# A nanobody against a bacterial RelE/StbE family toxin

The nanobody covers a surface of the RelE/StbE family addiction module toxin made mostly of loops, with a few strand and helix residues among them. Histidines and acidic side chains share this patch with tyrosines, leucines and phenylalanines.

Target sequence: MLQIHFSKQFKKDYKKILKNKKVLKRLQEVISILAQNKELDKNCYPHFLKGKYQKYQECHVLPDLLLIYRIDNNKLILYLIRISSHSEIFE

Starting nanobody: QVQLQESGGGLVQPGGSLRLSCAASGSISGFYFMGWYRQAPGKQRELVAAIFSNGQTYYADSVKGRFTISRDNAKNTVYLQMNSLKPEDTAVYYCTARQLGVLPSYWGQGTQVTVSS

This is the structural model for those sequences.
Amino acid sequence: MLQIHFSKQFKKDYKKILKNKKVLKRLQEVISILAQNKELDKNCYPHFLKGKYQKYQECHVLPDLLLIYRIDNNKLILYLIRISSHSEIFE
Amino acid sequence: QVQLQESGGGLVQPGGSLRLSCAASGSISGFYFMGWYRQAPGKQRELVAAIFSNGQTYYADSVKGRFTISRDNAKNTVYLQMNSLKPEDTAVYYCTARQLGVLPSYWGQGTQVTVSS
């Protein structure tokens, strides 16, 4: 079980999601799988980012909703970096 | 570097049909996600339809049963067939695509769809 670290940006992003119970439930399911250090379903399309973000992974929580995270297997920490719509991430 | 160009928008009466096309300047076989967003005046941009490389599709509830997304890798084109159009479908429609690990997404410039009597 990985310890979870929430970035400042993730906390801001998360507040936007709190009012949508279906989205929140799906996000919590994805986070739970990641915190157990388990593989996500291939339909989430988890993948590493390239270039300057190469330590980070990205996955689809929903078709429009992307979670950016990093797993440190040495420290056993799951870093949640941000959660936002496809059109807003890294624009 | 890939560029996306939308076409096929226009003015149509309620109940009519339009087919939007999104042509890529390069191969689309490397895109794991392609989709259509729309933005109506005064509203936020919303995902309308998407197609993943494994064949999985997504449709917003407001368009299910009326819109169909498809991709043609040989023509490097993604299509949105829009049937039974309603005034609520009036918006600028944007094509988007993603390669694994590449940021940001590629976007077209948009095409206007207007559904009016």
């Amino acid at each position: 079980m990985l310890q979870i670290h929430f970035s400042k940006q993730f906390k801001k992003d998360y507040k936007k999601i709190l009012k949508n119970k279906k989205v929140l439930k799906r996000l919590q399911e994805v986070i739970s799988i990641l915190a157990q250090n388990k593989e996500l379903d291939k339909n989430c399309y988890p993948h590493f980012l390239k270039g300057k973000y190469q330590k980070y992974q990205e996955c689809h929580v929903l078709p429009d909703l992307l979670l950016i995270y990093r797993i440190d297997n040495n420290k056993l920490i799951l870093y949640l970096i941000r959660i936002s719509s496809h059109s807003e991430i890294f624009e | 570097q890939v560029q996306l160009q939308e076409s096929g928008g226009g003015l149509v009466q309620p109940g009519g049909s339009l087919r939007l096309s999104c042509a890529a300047s390069g191969s689309i076989s490397g895109f794991y996600f392609m989709g259509w967003y729309r933005q109506a005046p005064g509203k936020q941009r919303e995902l309308v339809a998407a197609i993943f490389s494994n064949g999985q599709t997504y449709y917003a509830d407001s368009v299910k049963g009326r819109f169909t997304i498809s991709r043609d890798n040989a023509k490097n084109t993604v299509y949105l067939q829009m049937n039974s159009l309603k005034p609520e479908d009036t918006a600028v429609y944007y094509c988007t695509a993603r390669q694994l690990g590449v940021l940001p997404s590629y976007w077209g410039q948009g095409t206007q769809v207007t559904v009016s009597s």

All structures and outcomes here come from a structural model, so they are plausible predictions that no experiment has checked. Numbering is sequential along each chain and follows no antibody scheme. Each design is built on, and compared with, the incumbent, the best design so far.

## The CDR loops over target Y45, H60 and L49

S53F+G101M+L103V is strongly disfavored by the calculation. In the incumbent, CDR2 residue S53 hydrogen-bonds to target Y45. In CDR3, G101 bonds backbone to backbone with target K50, and L103 rests against target L49, Y53 and F90. The variant cannot be placed reliably, so crowding at the two formerly small residues is only a possible cause.

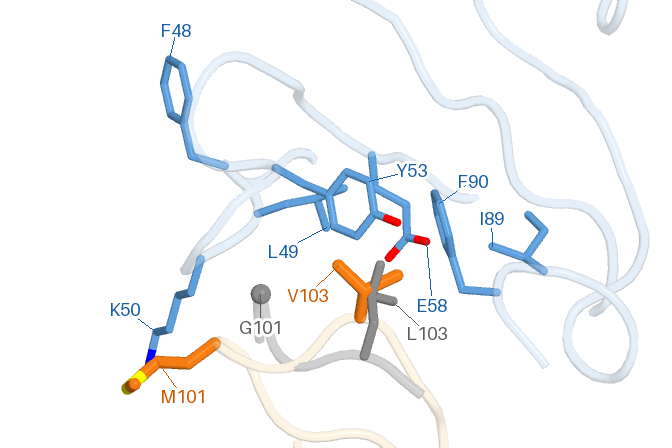
G101M+L103V laid onto the incumbent's pose near target L49, K50 and Y53, with old side chains gray, new ones orange and target residues blue. These views use one predicted model apiece and draw its polar contacts as dashes; the text follows the consensus of the predictions, so the two can differ.

N54L+T96H+V102Q is expected to hurt. N54, in CDR2, normally hydrogen-bonds to target N43 and Y45, while in CDR3 T96 lies against target H86 and V102 grazes target K50. Leucine has no polar side-chain group and histidine needs more room, but the variant's position is too uncertain to test either explanation.

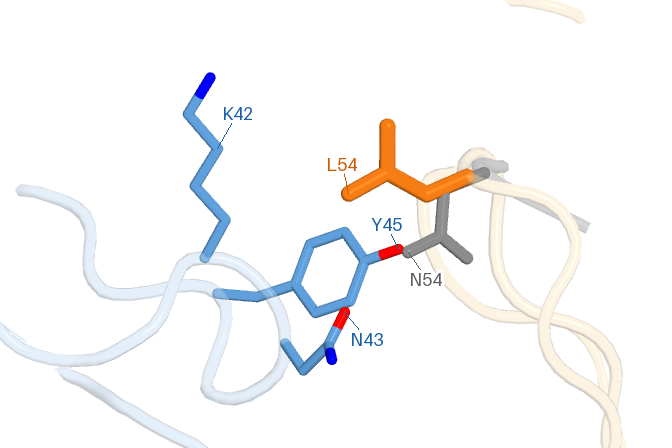
N54L beside target K42, N43 and Y45.

Y32L+R98T+L103V is far inferior by the score. It removes the CDR1 ring that contacts target Y45, H47 and H60 and hydrogen-bonds to that last histidine. It also removes the CDR3 arginine that pairs with target E58, and shortens L103. No dependable pose emerges, perhaps because the smaller side chains cannot reach those partners.

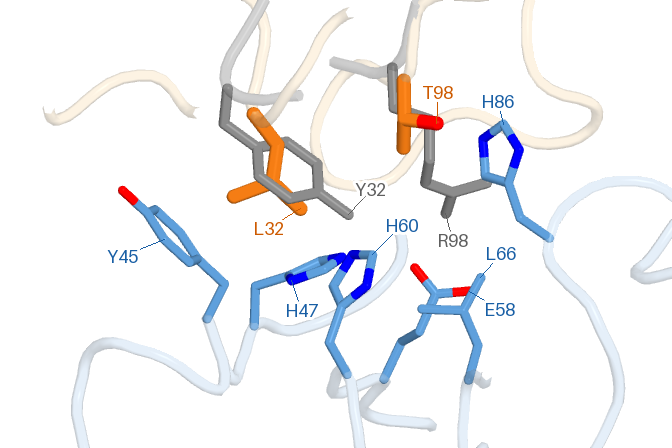
Y32L+R98T laid onto the incumbent's pose near target H47, E58, H60 and H86.

The calculation disfavors N54L+Y58V+V102F. L54 keeps its packing and backbone hydrogen bond with target Y45 but loses asparagine's side-chain bonds, and neighboring S53 loses its bond too. V58 in CDR2 still meets target P63, and F102 now leans on target K50. The added packing apparently fails to repay the lost polar contacts.

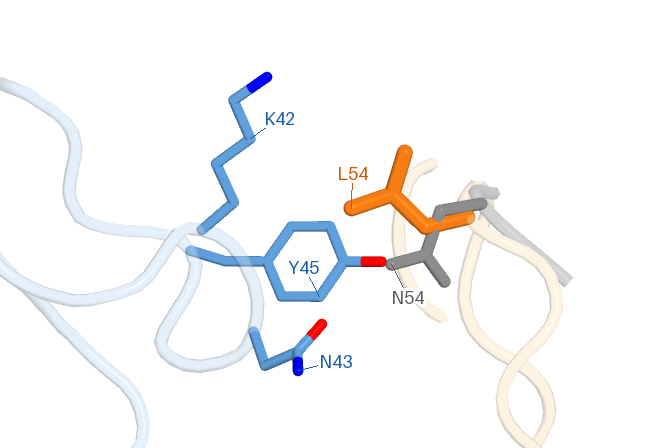
N54L with target K42, N43 and Y45.

Y32L+N54R+R98D is expected to hurt badly. The side chains that bond to target H60, N43, Y45 and E58 are replaced together, and the model finds no convincing placement. Aspartate at 98 would put a negative charge near target E58, plausibly turning attraction into repulsion.

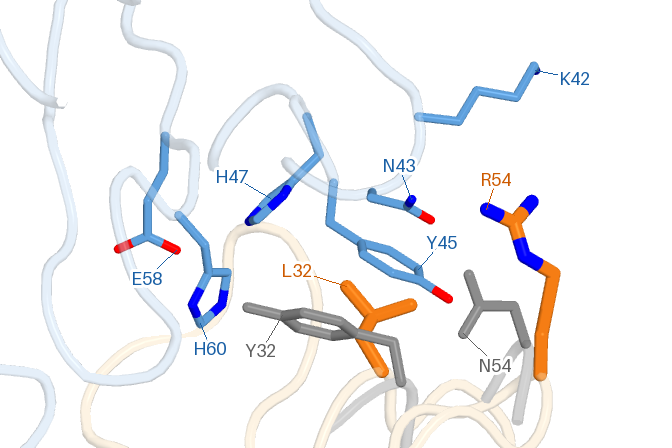
N54R+Y32L laid onto the incumbent's pose near target N43, Y45, H47 and H60.

By the score, Y32F+Q56L+L103I is much inferior. F32 lacks the hydroxyl available for bonding to target H60, L56 replaces a polar CDR2 side chain lying against target N43, and I103 moves a branch closer to the backbone. With the pose unresolved, the contacts cannot say which matters most.

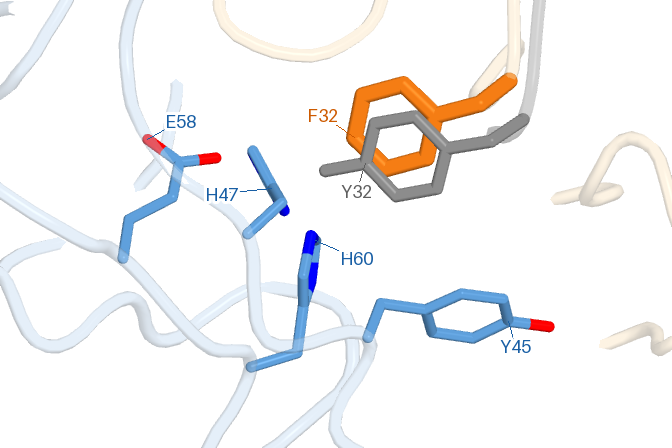
Y32F among target Y45, H47, E58 and H60.

## Around target H86 and the CDR2 edge

F33Y+P104Y+S105V is favored by the calculation and becomes the incumbent. Y33, in CDR1, keeps phenylalanine's contacts with target H60 and H86. In CDR3, V105 exchanges serine's hydrogen bond to target H86 for packing, and R98 picks up a bond to that histidine. Y104 has no stable partner, where proline brushed target F90, and N54 loses hydrogen bonds. The rearrangement around target H86 may explain the gain, though no mutation is isolated.

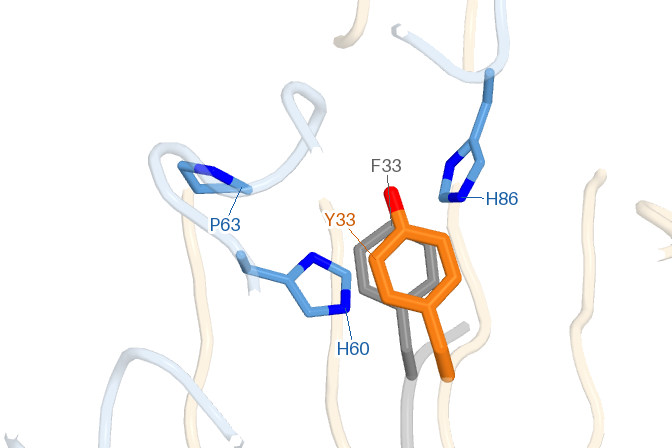
F33Y beside target H60, P63 and H86.

Y33F+S53G+Y58L is inferior by the score. F33 meets the same histidines and L58 still reaches target P63, but G53 gives up serine's hydrogen bond to target Y45. A looser CDR2 or the missing ring at 58 may outweigh new CDR3 contacts with target K50 and E91.

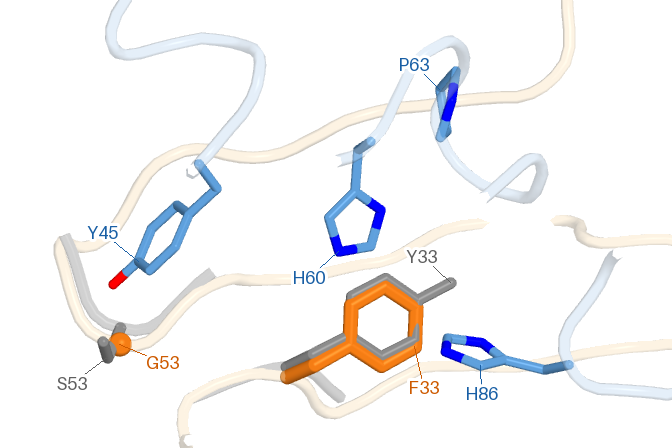
Y33F+S53G with target Y45, H60, P63 and H86.

## The patch at target L49 and Y53

Y33F+N54D+L103R is expected to help, and all three mutations carry forward. F33 keeps its partners, while D54 adds a hydrogen bond to target Y45 as S53 loses its own. R103 retains leucine's contacts with target L49, Y53 and I68 and extends to target I89. Its long aliphatic stem probably stands in for leucine, although its charge sits near the like charge of target R82.

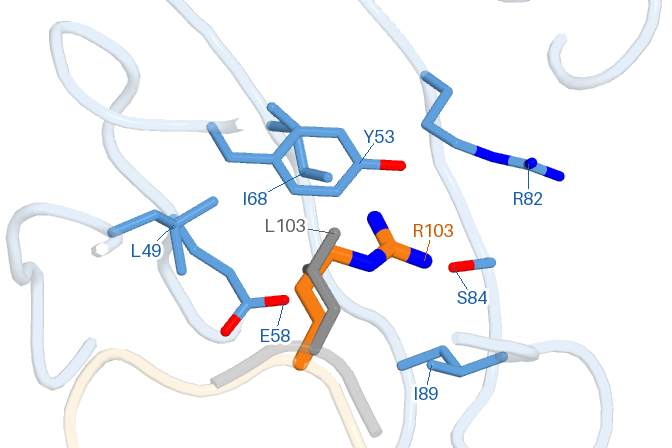
L103R among target L49, Y53, I68, R82 and I89.

M34N+Q56K+R103M is superior by the score and takes over as incumbent. M103 lies against target L49, Y53 and F90 without bringing a positive charge toward target R82, which seems a better match for this hydrophobic patch. K56 hydrogen-bonds to target N43, which glutamine was only skimming. Position 34 in CDR1 has no lasting target contact before or after, so its part is unexplained.

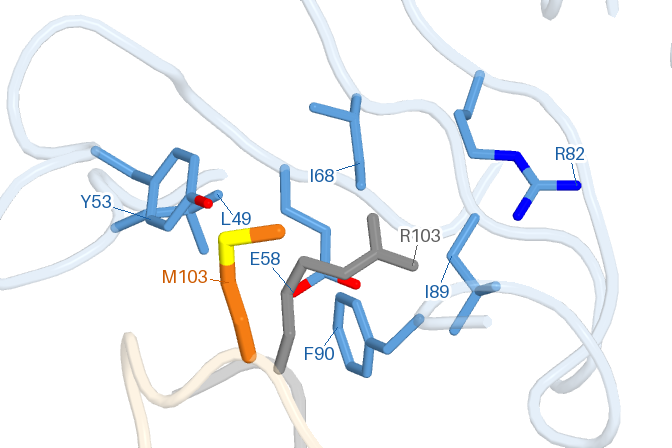
R103M among target L49, Y53, R82 and F90.

## The rings around target Y45, H60 and P63

The calculation strongly disfavors F33M+D54F+Y58F. All three positions keep their packing partners, but F54 cannot make aspartate's hydrogen bond to target Y45. R98 also loses its bond to target H86 and its contact with target F90. Extra packing on target Y45 from Y32 and L100 seems a poor substitute.

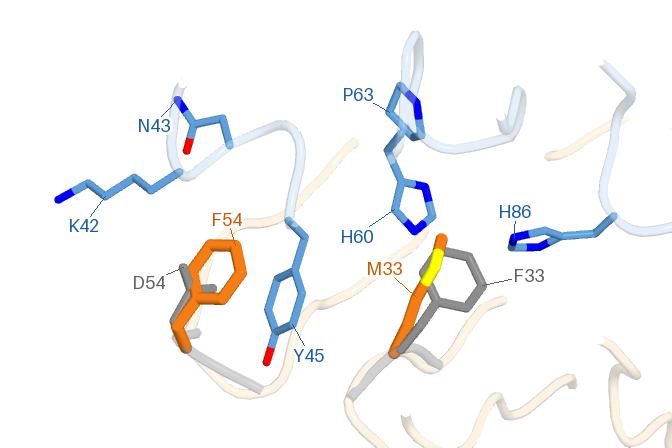
F33M+D54F near target N43, Y45, H60 and H86.

Y32L+R98F+M103V is expected to hurt severely. Leucine cannot supply the hydrogen bond to target H60, phenylalanine cannot form the salt bridge with target E58, and valine has less reach than methionine. These are chemical inferences, since the variant has no trustworthy pose.

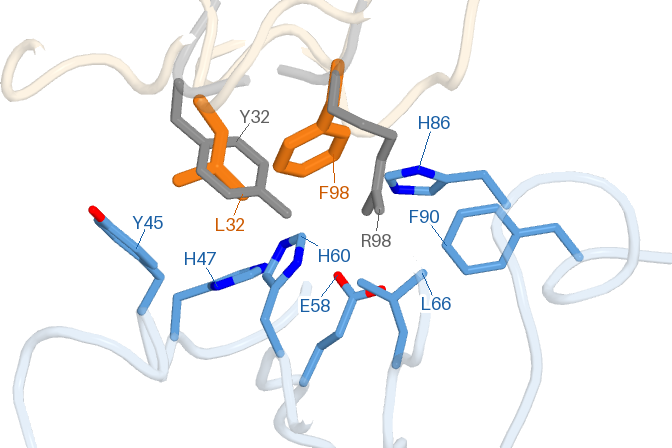
Y32L+R98F laid onto the incumbent's pose near target H47, E58, H60 and H86.

F52Y+D54Y+V105F comes out far inferior by the score. In the incumbent, CDR2 residue F52 sits against target Y45 and H60, D54 bonds to target Y45, and V105 touches target H86 and F90. Every replacement is larger and may overfill its site, but the model cannot settle on a placement.

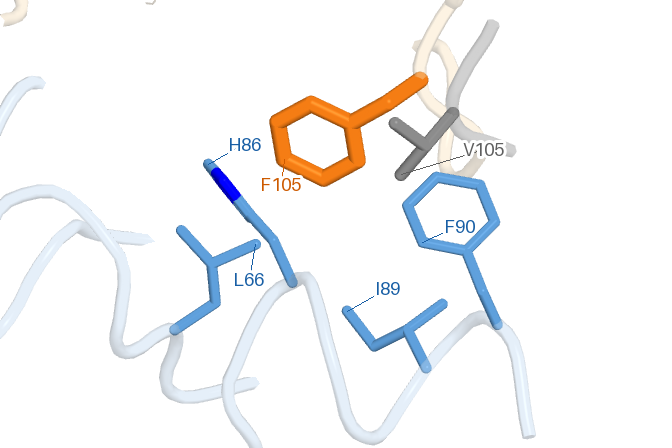
V105F beside target L66, H86, I89 and F90.

Y32F+Y58H+V105L is heavily disfavored by the calculation. F32 keeps its ring against target H47 and H60 but loses the hydrogen bond, while H58 stays on target P63. L105 no longer contacts target F90, and R98 parts from target H86. Ring packing alone may be insufficient at 32, or the larger residue at 105 may disturb R98.

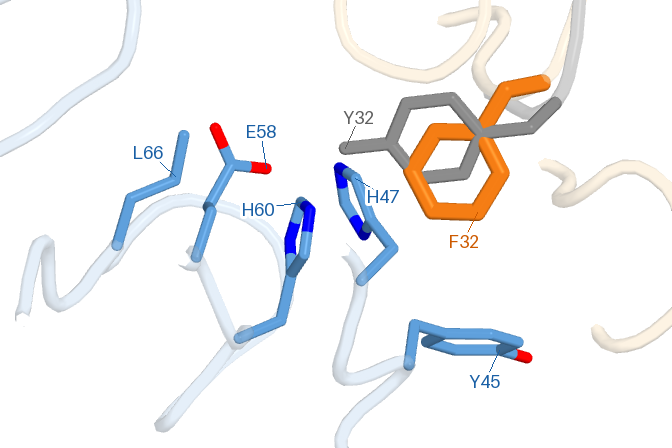
Y32F with target Y45, H47, E58, H60 and L66.

## CDR3 beside target F90

F33Y+M103L+Y104P is expected to hurt. Y33 keeps the same partners, and position 104 makes only glancing contact either way. L103 holds target L49 and Y53, but both it and R98 lose target F90. Each of these residues appeared in an earlier incumbent, suggesting that they are tolerated but cover this edge less well here.

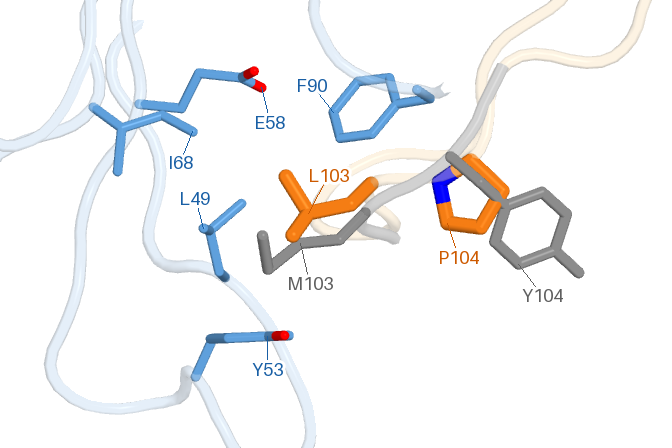
M103L+Y104P near target L49, Y53, I68 and F90.

By the score, Y32H+F33Y+M103I is greatly inferior. H32 still hydrogen-bonds to target H60, but its packing shifts from target H47 and H60 to target Y45. Y33 loses target H60, I103 loses target F90, and R98 loses target H86. Keeping the hydrogen bond at 32 does not appear sufficient when the surrounding packing gives way.

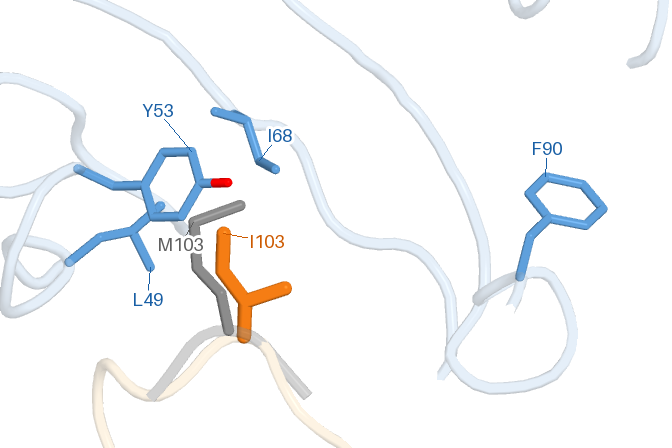
M103I among target L49, Y53, I68 and F90.

## The whole interface

The best design carries M34N+N54D+Q56K+L103M+P104Y+S105V. It is far superior to the start by the score, and its interface is predicted with confidence.

Final nanobody: QVQLQESGGGLVQPGGSLRLSCAASGSISGFYFNGWYRQAPGKQRELVAAIFSDGKTYYADSVKGRFTISRDNAKNTVYLQMNSLKPEDTAVYYCTARQLGVMYVYWGQGTQVTVSS

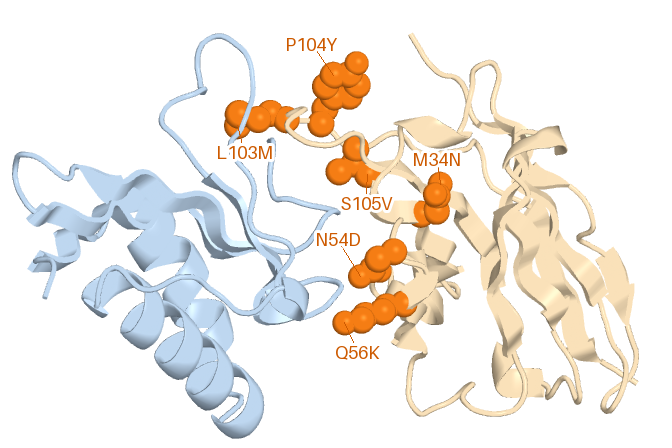
The final complex, with the target pale blue, the binder pale orange and side chains that differ from the start as orange spheres.

The predictions favor a core of aromatic rings with well-placed polar groups. Y32 both packs against and bonds to target H60, flanked by F52 and by phenylalanine or tyrosine at 33. R98 links target E58 and H86, and the G101 backbone bonds to target K50. Framework residues Y37, L47 and W107, never mutated, together cover target P63, D64 and H86.

Around that core, the favored designs have a small polar residue at 54 for target Y45, a long polar one at 56 for target N43, and tyrosine at 58 over target P63. Methionine at 103 suits target L49, Y53 and F90, with leucine and arginine also accommodated, and compact valine at 105 suits target H86.

The predictions argue against replacing Y32 or R98, putting bulky residues at 54, using beta-branched valine or isoleucine at 103, or going larger than valine at 105. Because every design combines mutations, these preferences are inferred from recurring patterns rather than from isolated effects.